Client: One serine on a strand of my target, the sulfurtransferase TusD from Oceanospirillaceae, offers both its backbone and its hydroxyl to a 73-residue minibinder.

The target sequence is: MSDQSKTFSLFITSSPWSSQAHITALNFAKSIIKQNHKLYRVFFYGDATHVGTGAGVAPQDELDLPKEWQVLAEQNAVDLVICISAGIKRGILDSTEQTRYSAIASTINPGFELSGLGQMVDAIIQSDRVISF

The starting binder is: MSEELIEEKEEILEELAELFEEQYQEMKKKTDPNKSGDEAFKIYDEVYDEFEDKFKKLIKKFEKIIEKLREEQ

Co-folded model of the target and the binder:
């Protein structure tokens, strides 16, 4: 009743290993949900695509950013999209791209999808706000 | 002809990525990236309003290209 619900999508370019901007994006995503808004899509571009790897391990005393995104998305039906061109050259591959490139492993974490920037055009159309980090 | 439209589509997508980067730089100037989402919420919303027309123009260009590509099929 107080505020009308809005739909948001996020465009993230900051590395998950650079904790400032990527962590800010995660906290903003949580705030969207806390305020009863909808989070439609989170698109990871450039070095942010590293968040999609299943081949990395967060030290016990550090935030596990891939896991945080996976949990948030599972609980709230959020699309997590890794830019395919940026992701594959950084070693983030699903089984389709693994086979296509004869790569040694499919490395993508569950809950993330490889796709192109056209998904952000859709996100802009479907969302009231698109915020970059 | 299809090749030229595909190139235009890719150019528009690159412009979109650049526009998102510009938006991020503006948000970074106006907010502390370590702040919680609640406090930053209003600031990010205000910055988005500054960029809204630019996003809308790029989306319209993209939609025109997609429509032309579908007509060639």
């Amino acid at each position: 009743m107080s505020d009308q619900s809005k739909t948001f999508s996020l465009f993230i370019t900051s590395s998950p290993w650079s904790s400032q901007a990527h962590i800010t994006a995660l906290n903003f995503a949580k705030s969207i949900i806390k305020q009863n808004h909808k989070l439609y899509r989170v698109f990871f571009y450039g070095d942010a695509t590293h968040v999609g790897t299943g081949a990395g391990v967060a030290p016990q005393d550090e935030l596990d950013l891939p896991k945080e995104w996976q949990v948030l998305a599972e609980q709230n039906a959020v699309d997590l999209v890794i830019c395919i061109s940026a992701g594959i050259k950084r070693g983030i591959l699903d089984s389709t791209e693994q086979t296509r490139y004869s790569a040694i492993a499919s490395t993508i974490n569950p809950g993330f999808e490889l796709s192109g920037l056209g998904q952000m055009v859709d996100a802009i159309i479907q969302s009231d706000r698109v915020i970059s980090f | 002809m299809s090749e030229e439209l595909i190139e235009e589509k890719e150019e528009i997508l690159e412009e979109l990525a650049e526009l998102f980067e510009e938006q991020y730089q503006e948000m970074k100037k106006k907010t502390d990236p370590n702040k919680s989402g609640d406090e930053a919420f209003k600031i990010y919303d205000e910055v988005y309003d500054e960029f809204e027309d630019k996003f809308k123009k790029l989306i319209k260009k993209f939609e025109k290209i997609i429509e032309k590509l579908r007509e060639e099929q």

Consultant: That serine is S132. The binder's first helix lies against it, while the second reaches target F28 and R129. Every structure here is computed, and each gain, loss or unchanged result is an estimate rather than a measurement. We compare each mutant with the incumbent, the best design so far.

Client: Take F20W/P33N. Binder F20 rests against target F11, M120, I124, V130 and S132, while loop residue P33 only grazes target Q20 and T24.

Consultant: Predicted affinity decreases, and no reliable bound arrangement emerges. Tryptophan may crowd the site, or losing proline may loosen the loop; the pair cannot tell us which.

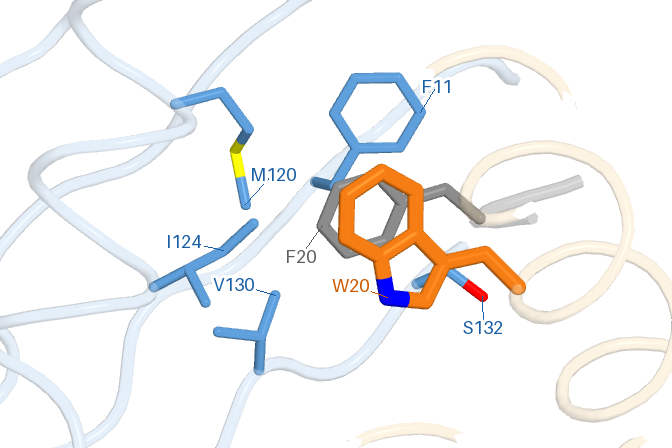
F20W beside target F11, M120, I124, V130 and S132, with the old side chain gray, the new one orange and target residues blue. Throughout, dashed lines are the polar contacts of just the one model drawn; the text goes by what most predictions agree on, which may be fewer bonds.

Client: What about Y24K? The tyrosine contacts target A21, S132 and F133, with a backbone hydrogen bond to S132.

Consultant: Predicted affinity increases, making this the incumbent. Lysine still lies along S132 and F133 and adds hydrogen bonds to target T13 and S14, while binder M27 gains target F133. A flexible chain with a polar tip probably suits this boundary between strand and loop.

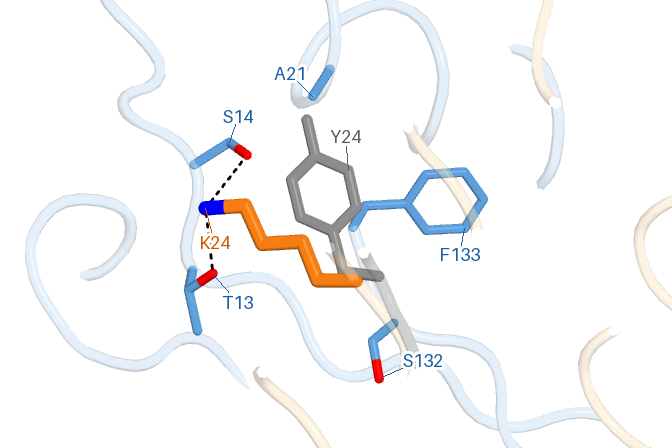
Y24K with target T13, S14, A21, S132 and F133.

Client: Consider K24L/F55P. K24 has the contacts you just described, and binder F55 touches target I124.

Consultant: The pair is predicted to be severely damaging, with no dependable pose. Leucine's side chain cannot hydrogen-bond, and proline tends to break helices, so either could be responsible.

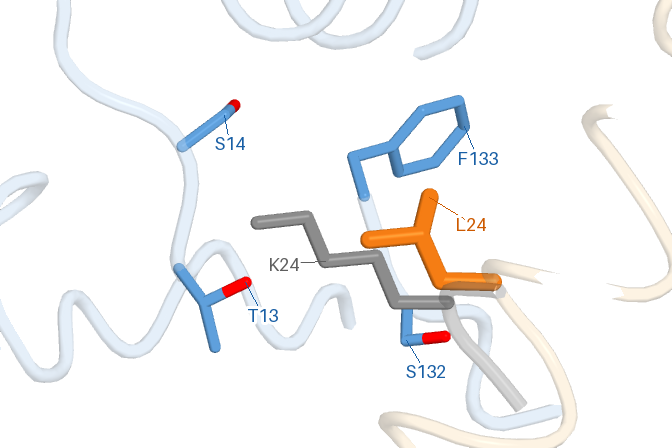
K24L with target T13, S14, S132 and F133.

Client: And L13W/K24L? Binder L13 leans on target L117, and K24 hydrogen-bonds to target T13 and S14.

Consultant: Predicted affinity decreases sharply, again without a trustworthy pose. The recurring K24L is a suspect, but the bulk of tryptophan could also be at fault.

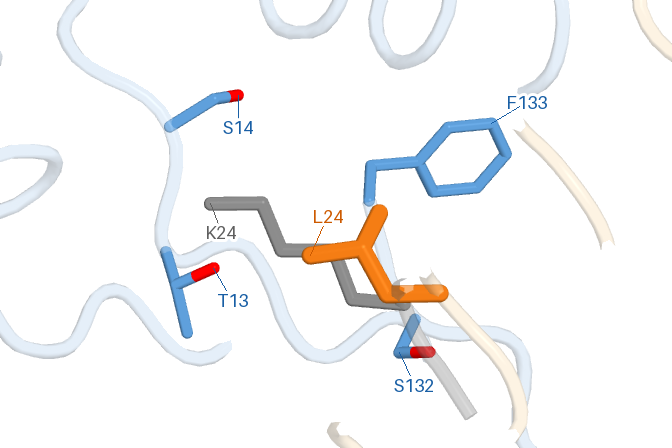
K24L near target T13, S14, S132 and F133.

Client: What does F41E do? Binder F41 sits among target F8, F28, S31, I32, Q35 and H37.

Consultant: It brings a large decrease in predicted affinity. Glutamate makes only a hydrogen bond to H37, and several contacts elsewhere disappear. The likely cost is emptying a largely hydrophobic pocket and placing a charge there.

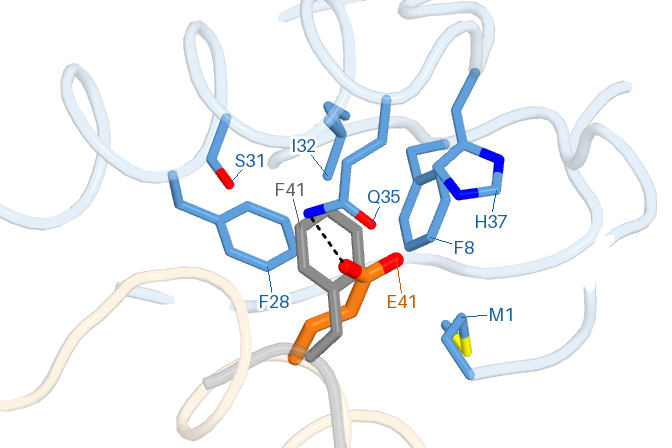
F41E with target M1, F8, F28, S31, I32, Q35 and H37.

Client: How about A17I/G37I? Binder A17 touches target Y45, and G37 just brushes target Q35.

Consultant: Predicted affinity increases greatly, and both mutations enter the incumbent. Binder I17 keeps Y45, while I37 now lies against target N27 and F28, though binder M27 loses target F133. Larger hydrophobic side chains plausibly fill spare room, and replacing glycine may steady the second helix. Neither mutation can take sole credit.

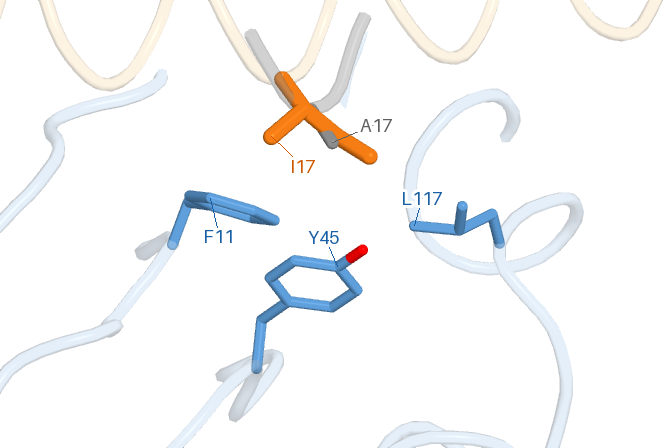
A17I with target F11, Y45 and L117.

Client: Take F20L/Y48W. F20 occupies the hollow around target F11, M120, I124 and V130, and binder Y48 covers target R129, V130 and I131.

Consultant: This is predicted to be tolerated, without displacing the incumbent. Leucine retains only F11 and the backbone bond to target S132. Tryptophan lies over target D128, R129 and V130 and hydrogen-bonds to the D128 backbone. Binder I17 and F55 also gain contacts, so gains may offset losses.

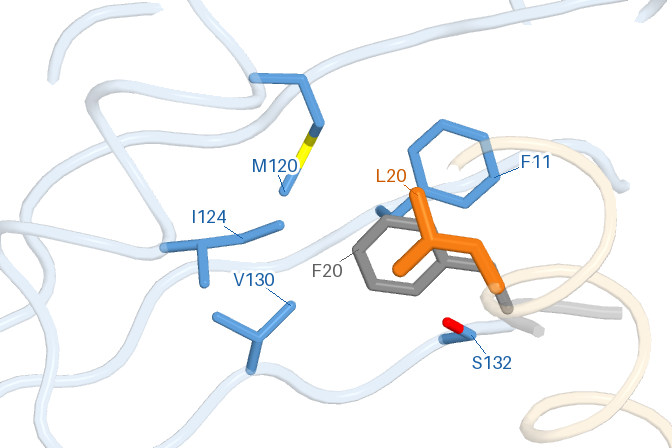
F20L with target F11, M120, I124, V130 and S132.

Client: And Q23N/F41V? Binder Q23 hydrogen-bonds to the backbones of target V130 and S132 and to the S132 hydroxyl. F41 fills the pocket beside target F28.

Consultant: The predicted effect is damaging. Asparagine holds S132 but misses V130, and valine reaches only target F28 and I32. Both side chains may be too short, though their costs cannot be separated.

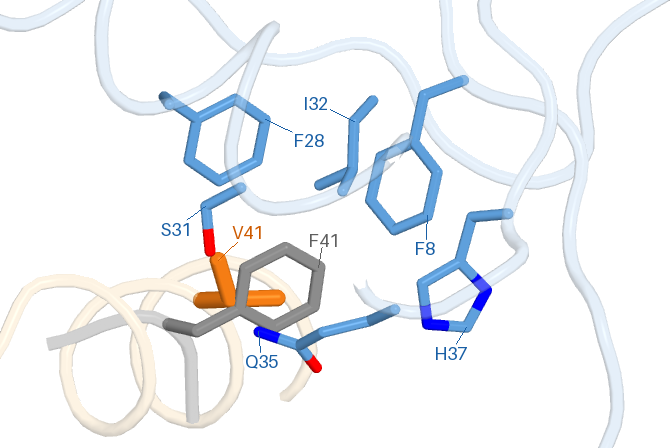
F41V with target F8, F28, S31, I32, Q35 and H37.

Client: What about D38S/F41Y? Binder D38 has a hydrogen bond to target S31 and a salt bridge with target K34, next to the F41 pocket.

Consultant: Predicted affinity decreases steeply. Serine makes no lasting contact. Tyrosine keeps target F8, F28 and I32 and hydrogen-bonds to target H37, but loses S31 and Q35. The missing charge, an awkward hydroxyl, or both could explain it.

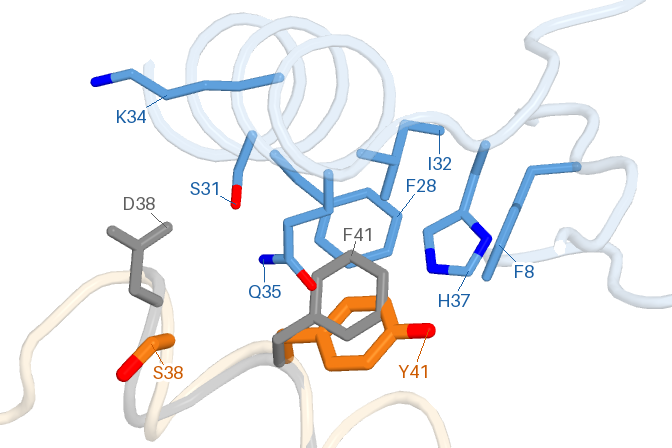
F41Y and D38S with target F8, F28, S31, I32, K34, Q35 and H37.

Client: Consider Y44W, where the tyrosine meets target F28, I131 and F133.

Consultant: That is predicted to be highly damaging. Tryptophan keeps F28 and I131 but loses F133, and binder M27 comes away from I131. The wider ring may fit poorly and disturb its neighbor.

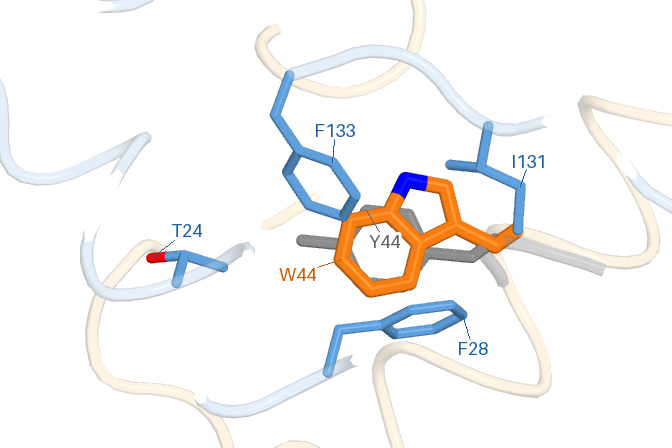
Y44W with target T24, F28, I131 and F133.

Client: What happens with D38L alone, replacing the aspartate that pairs with target S31 and K34?

Consultant: A large decrease in affinity is predicted. Leucine merely skims target Q35. It can form neither polar link, which suggests that this rim of the site prefers a polar, acidic partner.

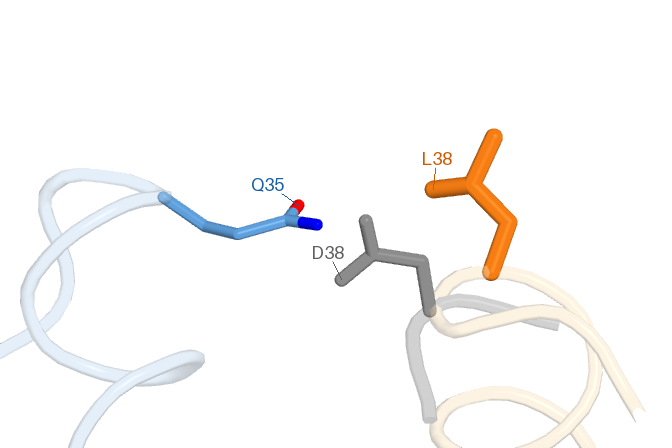
D38L near target Q35, with the old binder laid onto the new pose.

Client: And F20A, at the ring that touches target F11, M120, I124, V130 and S132?

Consultant: Predicted affinity decreases substantially. Alanine keeps just F11 and the backbone bond to S132, and a new hydrogen bond from binder E21 to target T13 does not rescue it. Leucine had the same partners in the tolerated pair, so its extra volume, or the accompanying Y48W, may have made the difference.

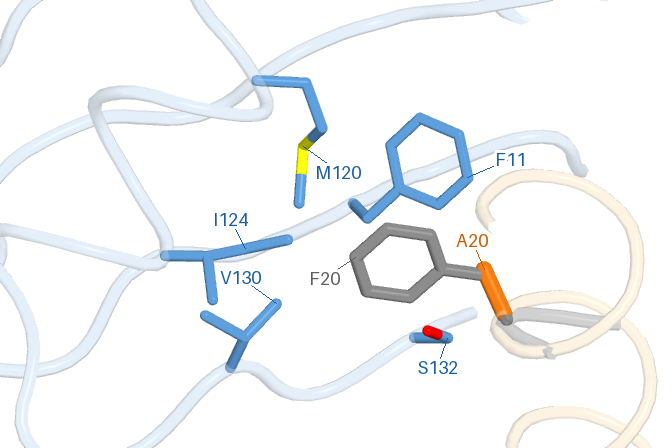
F20A with target F11, M120, I124, V130 and S132.

Client: How does L13V fare? The leucine's partner is target L117.

Consultant: Predicted affinity is essentially unchanged, so the incumbent stays. Valine still reaches L117, and binder I17 picks up target M120. A smaller hydrophobic residue seems sufficient here.

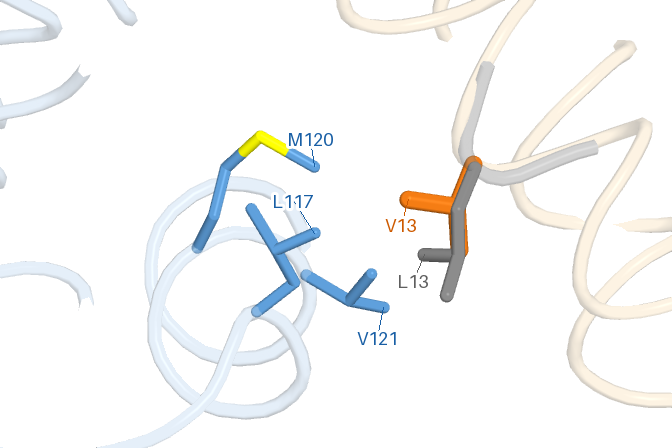
L13V with target L117, M120 and V121.

Client: Take F20R/F41L. These rings occupy the hollow at target F11 and the pocket at target F28, respectively.

Consultant: The combination is predicted to be very damaging, and no convincing pose remains. Arginine would put a charge among hydrophobic residues, and leucine might underfill the other pocket, but neither is isolated.

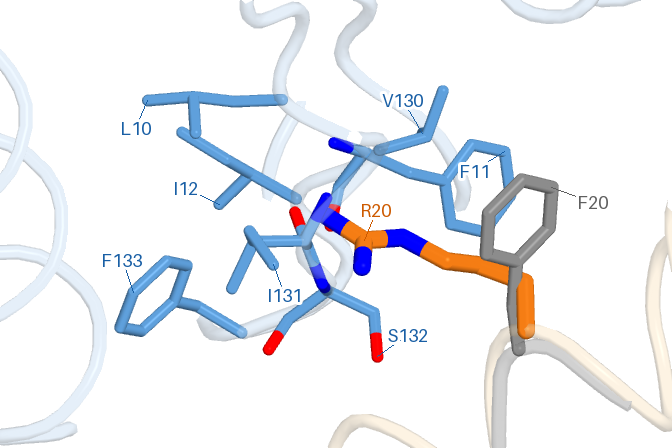
F20R with target L10, F11, I12, V130, I131, S132 and F133, the variant laid onto the earlier design's pose.

Client: What about I17L? The isoleucine rests on target Y45.

Consultant: It is predicted to be tolerated, and I17 stays. Leucine touches target F11 and L117 as well as Y45, yet the added contacts bring no clear benefit. Either shape apparently serves.

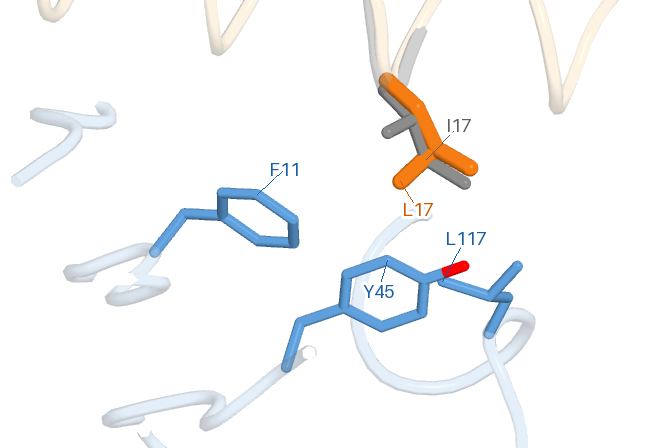
I17L with target F11, Y45 and L117.

Client: And F20L/K24F? F20 fills its hollow, while K24 hydrogen-bonds to target T13, S14 and S132 and lies along S132 and F133.

Consultant: Here predicted affinity decreases. Leucine again keeps only target F11 and the S132 backbone bond. Phenylalanine contacts target A21, S132 and F133, much like the original tyrosine, but makes no hydrogen bonds. That loss probably matters, although F20L also comes without Y48W this time.

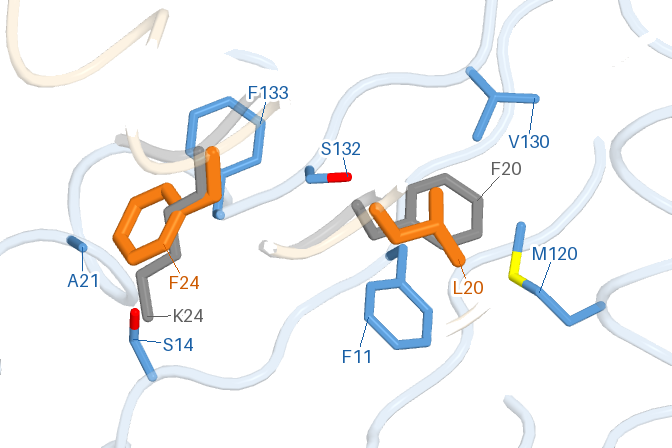
F20L and K24F with target F11, S14, A21, M120, V130, S132 and F133.

Client: Consider M27Q. The methionine lies against target I131.

Consultant: This is predicted to be advantageous and becomes the incumbent. Glutamine trades that contact for a hydrogen bond to the target S132 backbone. Binder F55 gains target I124, while K24 lies less closely on S132. The amide likely satisfies an available backbone group on the strand.

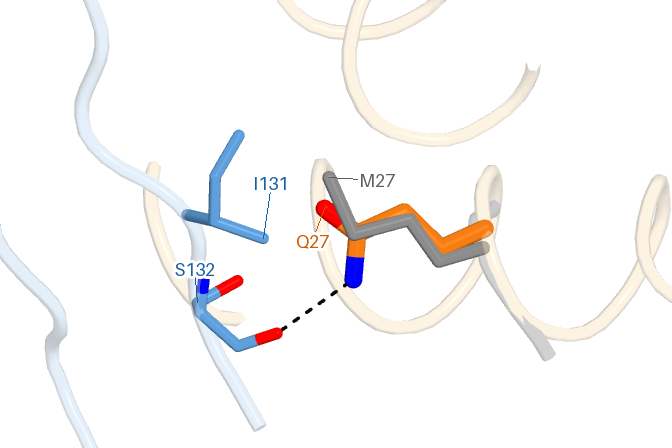
M27Q with target I131 and S132.

Client: What does A40K do? The alanine has no persistent target contact.

Consultant: Predicted affinity barely changes, so it is not kept. Lysine only grazes target T24, and binder F55 gains target V130. Binder D38 loses its links to target S31 and K34 at no apparent cost, so those bonds alone may not explain the D38L result.

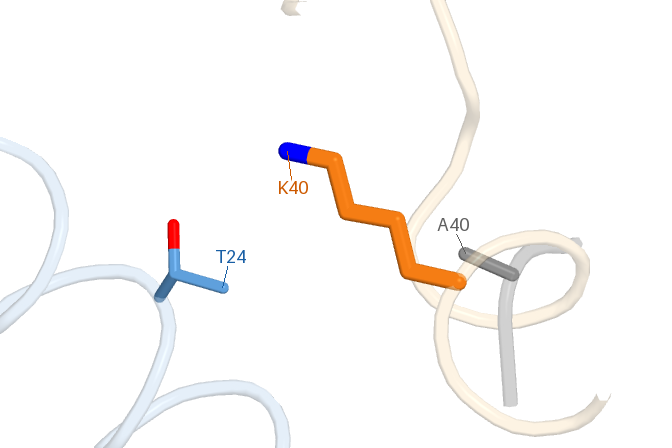
A40K beside target T24.

Client: Which design comes out best overall?

Consultant: The one carrying A17I/Y24K/M27Q/G37I. Its predicted affinity is far above that of the start, and its interface is modelled with confidence.

Its sequence is: MSEELIEEKEEILEELIELFEEQKQEQKKKTDPNKSIDEAFKIYDEVYDEFEDKFKKLIKKFEKIIEKLREEQ

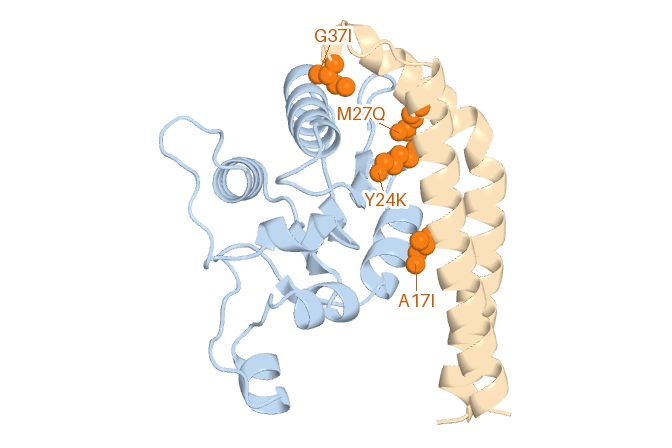
The whole final complex, with the target pale blue, the binder pale orange and side chains that differ from the start as orange spheres.

Client: So what does this target want from a binder?

Consultant: The predictions favor hydrophobic anchors flanked by well-placed hydrogen bonds. Binder F20 fills the hollow of target F11, M120, I124 and V130, F41 occupies the pocket of target F8, F28 and I32, and Y44 spans target F28, I131 and F133. Isoleucines at binder 17 and 37 help as a pair, with leucine also acceptable at 17 and valine at 13.

Along the strand, they favor long polar side chains: binder Q23 and Q27 bonding to target S132, and K24 reaching target T13 and S14. At the rim, keep binder D38 near target K34. Binder D45 and D49 form salt bridges with target R129, though no mutant tests them.

As for what to avoid, the predictions weigh most clearly against alanine at binder 20, glutamate at 41, tryptophan at 44 and leucine at 38. They also disfavor hydrophobic replacements for K24, arginine or tryptophan at 20, and proline in the second helix, although that evidence comes from paired mutations.